# Engineering an antibody Fv against an AlpA family transcriptional regulator

The surface that the antibody covered on its target, an AlpA family transcriptional regulator, ran from an arginine-bearing helix, through a loop with an aspartate and three consecutive prolines, to the neighbouring strands. It offered charged side chains, exposed backbone and nonpolar rings within a small area.

Target sequence: MALAFSPIATPTLLRLPGVCAQVGLSKSQIYRLIRAGDFPPPVRLGANSVAWPADQIGMWVHEKISAVRLV

Starting Fv: VH: EVQLVESGGGLVQPGGSLRLSCAASGFTLDKYPLHWVRQAPGKGLEWVAYISKRYNHADYADSVKGRFTISADTSKNTAYLQMNSLRAEDTAVYYCARLGVSDDNYPGFQFEYWGQGTLVTVSS VL: DIQMTQSPSSLSASVGDRVTITCRASQDIDDLLAWYQQKPGKAPKLLIYSGSNLQSGVPSRFSGSGSGTDFTLTISSLQPEDFATYYCQQTTLIWTTFGQGTKVEIK

Every structure described here was computed, and every effect on binding was judged from those models rather than measured. Residues are numbered sequentially along each chain, not by an antibody scheme. Binder residues carry the label VH or VL, and all others belong to the target. Each mutant was built on and compared with the current lead, the best design up to that point.

## The target's strands and proline-rich loop

The interface after VH D59->T was predicted to be about as stable as before. The CDR-H2 aspartate had formed a salt bridge with target R44, whereas threonine found no lasting partner, and the backbone hydrogen bond from VH Y60 to R44 also disappeared. VL D1 paired with the arginine instead, which may have compensated. The starting Fv remained the lead.

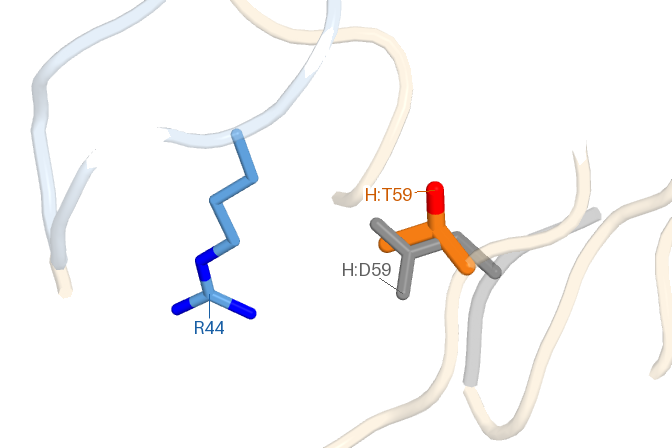
VH D59->T beside target R44, with the old side chain in gray, the new one in orange and the target in blue. Dashes in these pictures mark polar contacts in a single prediction; the discussion ignores those that don't recur across predictions.

Carrying VH K31->Y/Y55->V, the Fv was predicted to bind more weakly than the current lead. VH K31 in CDR-H1 had formed a salt bridge with target D38, while VH Y55 in CDR-H2 lay against F39, P40 and P41 and hydrogen-bonded to the F39 backbone. The mutant could not be placed reliably on the target. Losing either the charge or the broad ring could have been responsible.

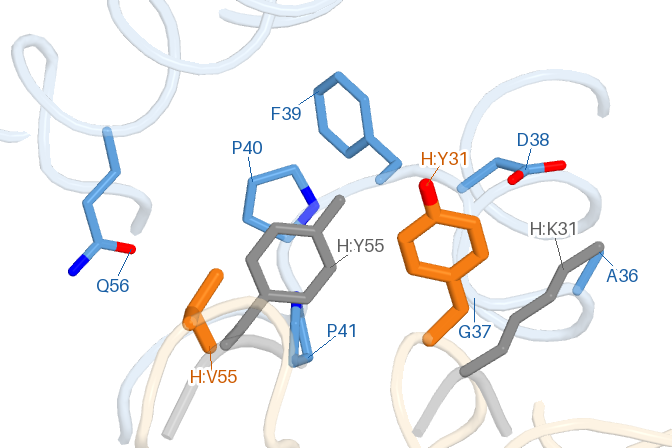
VH K31->Y/Y55->V along the target segment from A36 to P41.

With VH D59->A/L99->I and VL W95->H swapped in, the Fv ended up a weaker binder in the prediction. VH L99 in CDR-H3 had rested against target R35, and VL W95 in CDR-L3 had covered P42, R44 and V50. No dependable model of the new contacts emerged. Since VH D59 had already proved replaceable, shrinking the tryptophan was a reasonable suspect, although it was not tested alone.

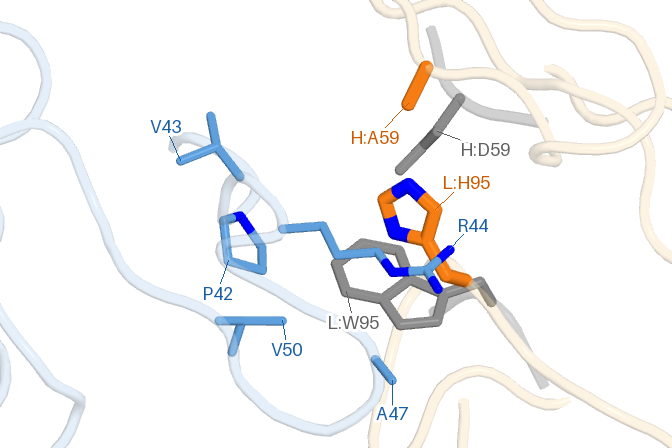
VL W95->H and VH D59->A near target P42, R44 and V50.

The mutant VH Y55->E/L99->M underperformed the current lead in predicted binding, and its position on the target was uncertain. Methionine kept a nonpolar side chain at the site facing target R35, but glutamate put a charge where a ring had met the prolines, close to the acidic D38. That looked the harsher change, though the two effects could not be separated.

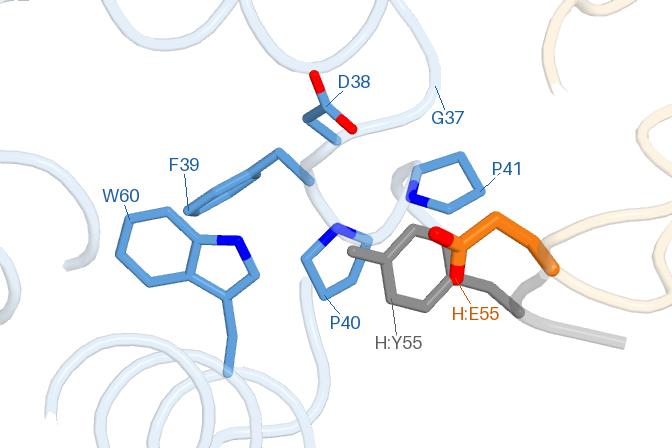
VH Y55->E beside target D38, F39, P40 and P41.

## The target helix and the loop beyond it

The computed outcome of VH G100->R/V101->T/P107->S was no real change in binding. Within CDR-H3, VH G100 and VH P107 had made backbone hydrogen bonds to target R35, and the proline had also leaned on S28 and Y31. Their replacements only grazed the helix, while VH T101 kept the valine's contact with A36 and added R35. Gains and losses may have cancelled, and the mutations were not kept.

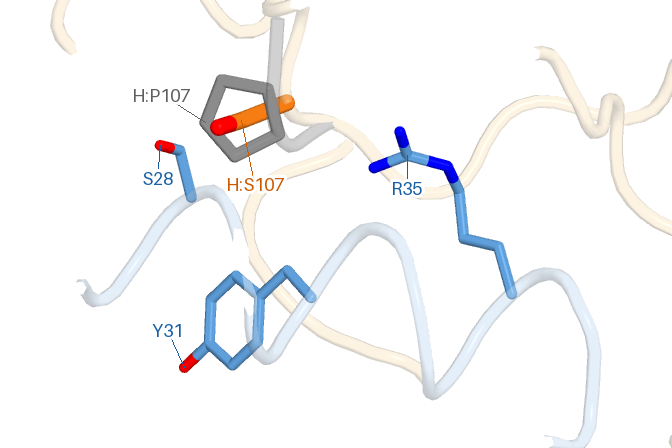
VH P107->S facing target S28, Y31 and R35.

With VH R54->L, the modelled hold on the target loosened. This CDR-H2 arginine had formed salt bridges with both target D38 and E63 and donated a hydrogen bond to the G37 backbone. Leucine can do none of these things, and the mutant found no convincing binding position. As a single mutation, it suggested that this acidic patch needed a positively charged partner.

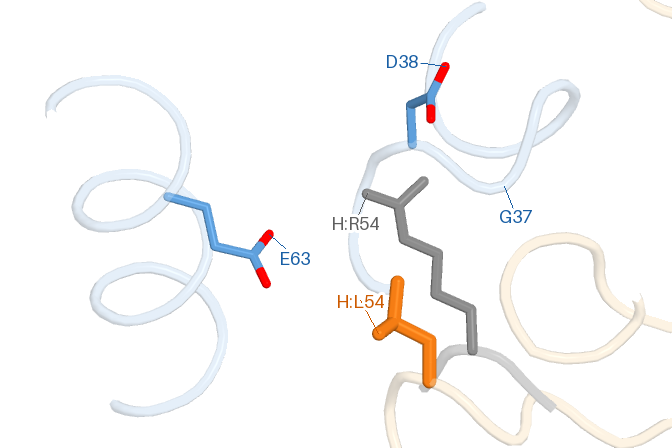
VH R54->L near target G37, D38 and E63.

The interface after VH Y55->R was predicted to be less stable. The tyrosine had covered target F39, P40 and P41, but the arginine's contacts could not be established. Although a positive charge suited the preceding position, a flexible, charged chain was apparently a poor substitute for a ring lying against prolines.

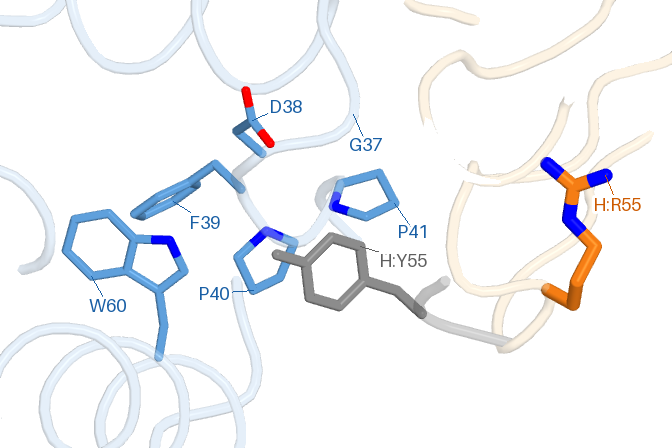
VH Y55->R, overlaid on the earlier design's pose, with target D38 to P41 and W60.

Carrying VH Y106->F/P107->T, the Fv was expected to bind more strongly than the current lead. VH Y106 had offered only a backbone hydrogen bond to target R35. Phenylalanine instead settled against S28, Y31, R32 and R35, with a backbone hydrogen bond to S28, while VH T107 gave up the proline's packing and hydrogen-bonded to R35. The pair seemed to divide the work well, with a ring covering the helix and a small polar residue serving the arginine. Both mutations were carried forward.

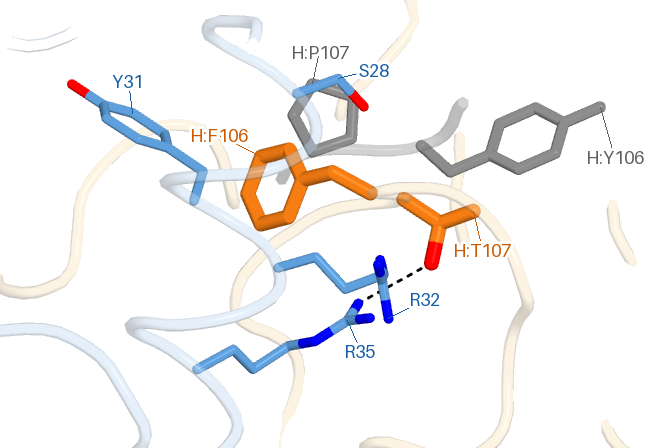
VH Y106->F/P107->T against target S28, Y31, R32 and R35.

## Nonpolar contacts across helix, loop and strands

Once VH P33->E and VL W95->E were introduced, the Fv became a far weaker predicted binder. VH P33 in CDR-H1 had only brushed target I34, R35 and G37, whereas VL W95 had lain against R44 and V50. The mutant gave no trustworthy complex. Burying carboxylates beside nonpolar residues is costly, and the nearby arginines apparently did not make up for it, though neither mutation could be blamed individually.

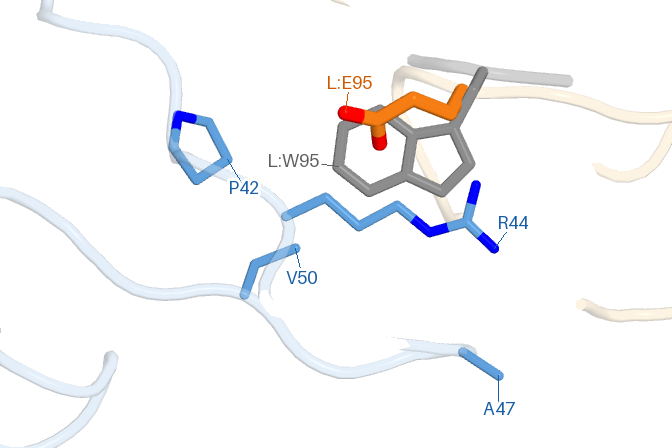
VL W95->E near target P42, R44 and V50.

The single mutant VH F109->K fell far short of the current lead in predicted binding. This CDR-H3 phenylalanine had nestled among target Y31, I34 and R35, and with lysine the binding position was unresolved. The likely cause was twofold: an aromatic surface was removed from a largely nonpolar site, and a positive charge was brought close to R35.

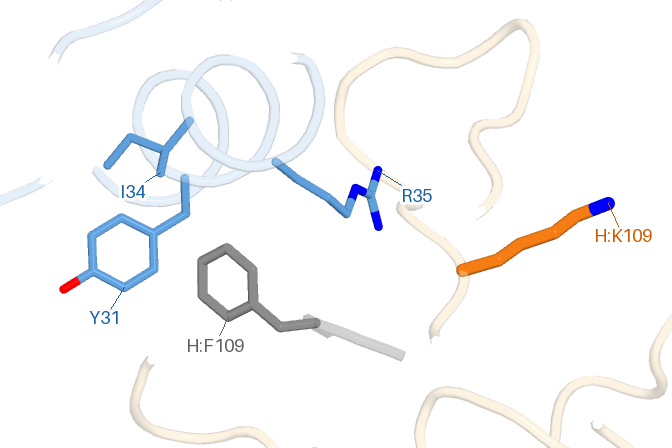
VH F109->K, superimposed on the earlier design's pose, with target Y31, I34 and R35.

The predicted outcome of VH Y55->H/V101->A/D104->Y was a large loss of binding. In the lead, VH Y55 spanned target D38 to P41, VH V101 touched R35 and A36, and VH D104 hardly reached R32. The new contacts could not be read with confidence. A smaller, more polar ring at VH position 55 may have covered the prolines poorly, but the two CDR-H3 mutations could also have contributed.

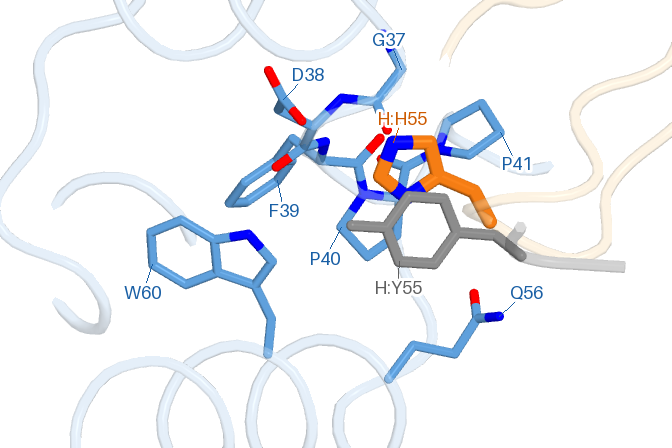
VH Y55->H, laid onto the earlier design's pose, with target D38 to P41, Q56 and W60.

With VH Y32->W/D103->T/F106->Q, the computed grip on the target weakened. VH W32 scarcely met target A36, on which the tyrosine had rested, and VH T103 lost the aspartate's salt bridge to R35. VH Q106 retained only a glancing contact with R32 in place of the phenylalanine's broad coverage. VH G100 and VH V101 also lost their helix contacts, and a new backbone hydrogen bond from VH T107 to R35 was evidently too little to offset all this.

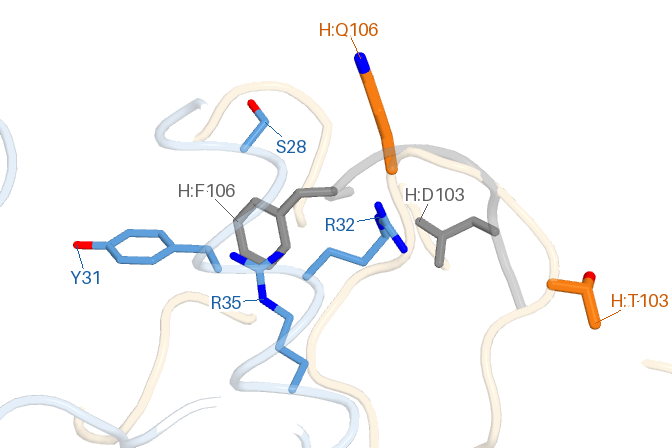
VH D103->T/F106->Q beside target S28, Y31, R32 and R35.

The interface after VH Y55->I was predicted to be far less stable. Tyrosine had covered target D38 to P41 and hydrogen-bonded to the backbones of D38 and F39, while the isoleucine mutant had no well-defined placement. Hydrophobicity alone therefore seemed insufficient here, perhaps because a short, branched side chain lacks the reach and flat face of a ring.

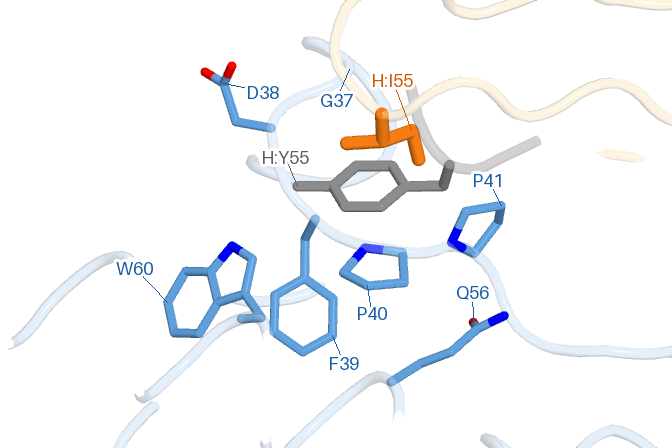
VH Y55->I beside target D38 to P41, Q56 and W60.

Carrying VL L93->F, the Fv was predicted to bind much like the current lead. The CDR-L3 leucine had only skimmed target N48, whereas phenylalanine lay against both N48 and V50, and VH Y60 regained its backbone hydrogen bond to R44. The contacts did not explain why these additions brought no benefit, and the mutation was not retained.

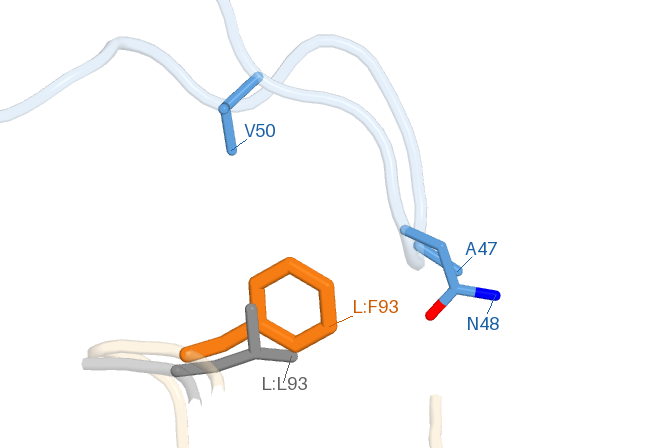
VL L93->F near target A47, N48 and V50.

With VH P33->I swapped in, the Fv ended up a stronger binder in the model. Where proline had made only marginal contact with the end of the helix, isoleucine pressed against target I34. VH S52 also came to rest on P41, and the VH Y60 backbone bonded to R44. The larger aliphatic side chain probably filled spare room beside a nonpolar partner. This mutant became the current lead.

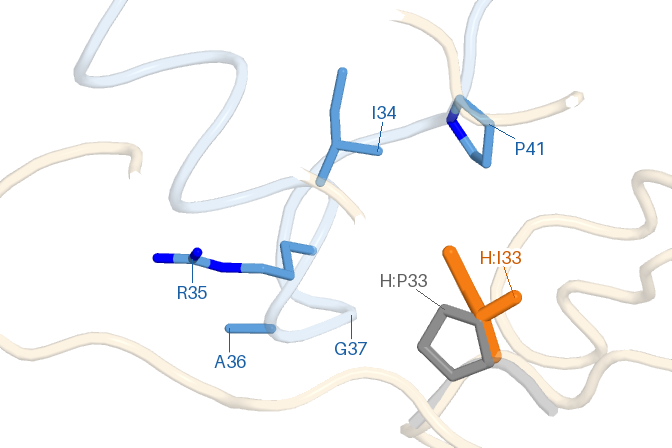
VH P33->I with target I34 to G37 and P41.

## The CDR-H2 and CDR-H3 contact surfaces

The mutant VH Y55->F/L99->Y/N105->T outperformed the current lead in predicted binding. VH F55 lost the tyrosine's hydrogen bonds to the target loop but still covered D38 to P41, kept its backbone bond to Q56 and now reached W60. VH Y99 lay against R35 as leucine had, and VH T105 made a backbone hydrogen bond to R35 where asparagine had hardly touched. The links from VH D59 and VH Y60 to R44 were lost, but so was an unfavorable approach of VH K65 to that arginine.

No single mutation could take the credit, although the result suggested that the ring at VH position 55 mattered more than its hydroxyl. All three were carried forward.

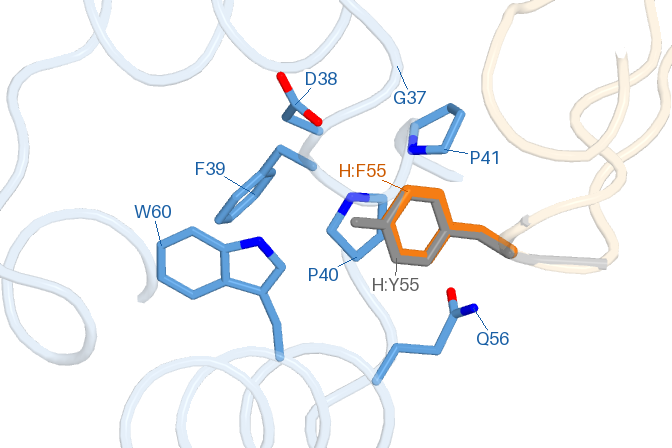
VH Y55->F with target D38 to P41, Q56 and W60.

The modelled outcome of VH F106->S was a loss of binding. Phenylalanine had covered target S28, Y31 and R32, whereas serine made only a backbone hydrogen bond to R35. VH T107 lost its bond to R35, VH F55 parted from W60, and R44 exchanged VL D1 for VH D59 as its partner. This mutation isolated VH position 106 and supported the inference that packing along the helix was worth more there than a lone backbone bond.

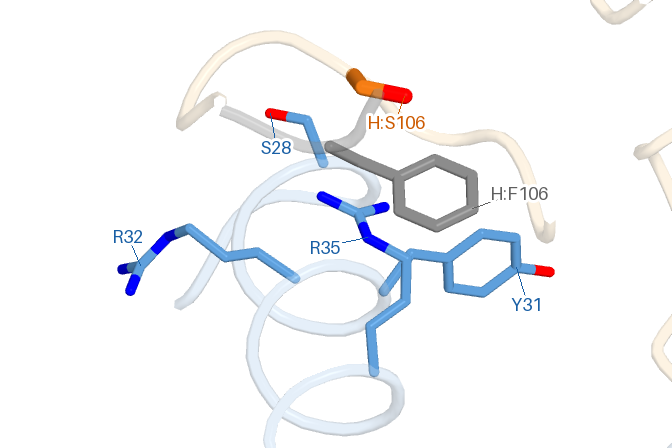
VH F106->S facing target S28, Y31, R32 and R35.

With VH I33->P/Y99->L/F106->Y, which restored three starting residues, the predicted hold on the target loosened greatly. VH P33 touched target G37 instead of I34, while VH L99 kept the contact with R35. VH Y106 traded the helix packing for a backbone bond to R35, and VH T107 again lost its own bond to that residue. Tyrosine thus behaved much like serine, perhaps because its hydroxyl did not suit the phenylalanine's site. The loss could not be apportioned among the three mutations, and the lead was unchanged.

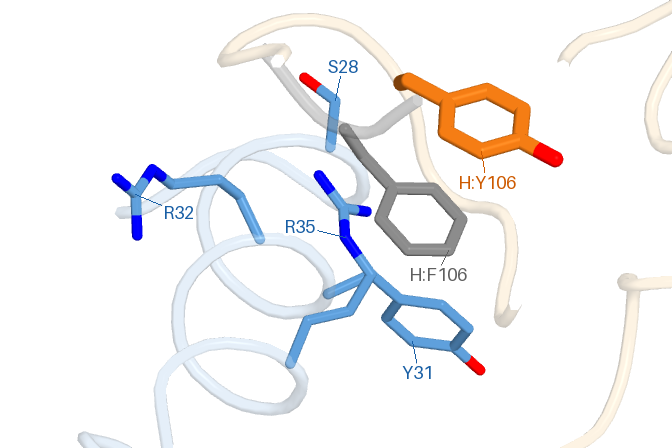
VH F106->Y beside target S28, Y31, R32 and R35.

## The interface as a whole

The best design overall carried VH P33->I/Y55->F/L99->Y/N105->T/Y106->F/P107->T with an unchanged VL. Its complex was modelled with confidence, and it was predicted to bind far better than the starting Fv.

Final Fv: VH: EVQLVESGGGLVQPGGSLRLSCAASGFTLDKYILHWVRQAPGKGLEWVAYISKRFNHADYADSVKGRFTISADTSKNTAYLQMNSLRAEDTAVYYCARYGVSDDTFTGFQFEYWGQGTLVTVSS VL: DIQMTQSPSSLSASVGDRVTITCRASQDIDDLLAWYQQKPGKAPKLLIYSGSNLQSGVPSRFSGSGSGTDFTLTISSLQPEDFATYYCQQTTLIWTTFGQGTKVEIK

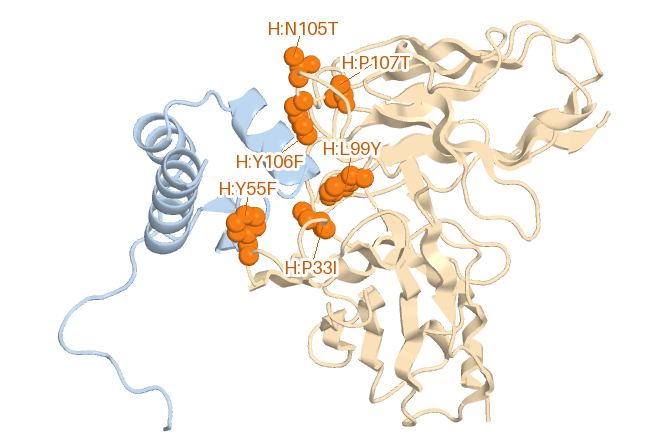
The whole final complex, with the target in pale blue, the binder in pale orange and the side chains that differ from the start as orange spheres.

On the target helix, the predictions favored nonpolar packing: phenylalanine at VH 106 across S28, Y31 and R32, phenylalanine at VH 109 among Y31, I34 and R35, and isoleucine at VH 33 against I34. Around these, CDR-H3 supplied hydrogen bonds to target R35, mostly from its backbone. VH Y99, VH T105 and VH T107 fitted this arrangement, although their separate contributions were not established.

On the target loop, the models favored arginine at VH 54 to pair with D38 and nearby E63, and a six-membered aromatic ring at VH 55 to cover the prolines. On the strands, tryptophan at VL 95 appeared worth keeping, though it was replaced only in combination with other mutations. The salt bridge from VH D59 was dispensable, and extra bulk at VL 93 brought no predicted gain.

The predictions argued against removing the charge at VH 54, placing charged or branched aliphatic residues at VH 55, and exchanging the phenylalanines at VH 106 and VH 109 for polar or charged side chains.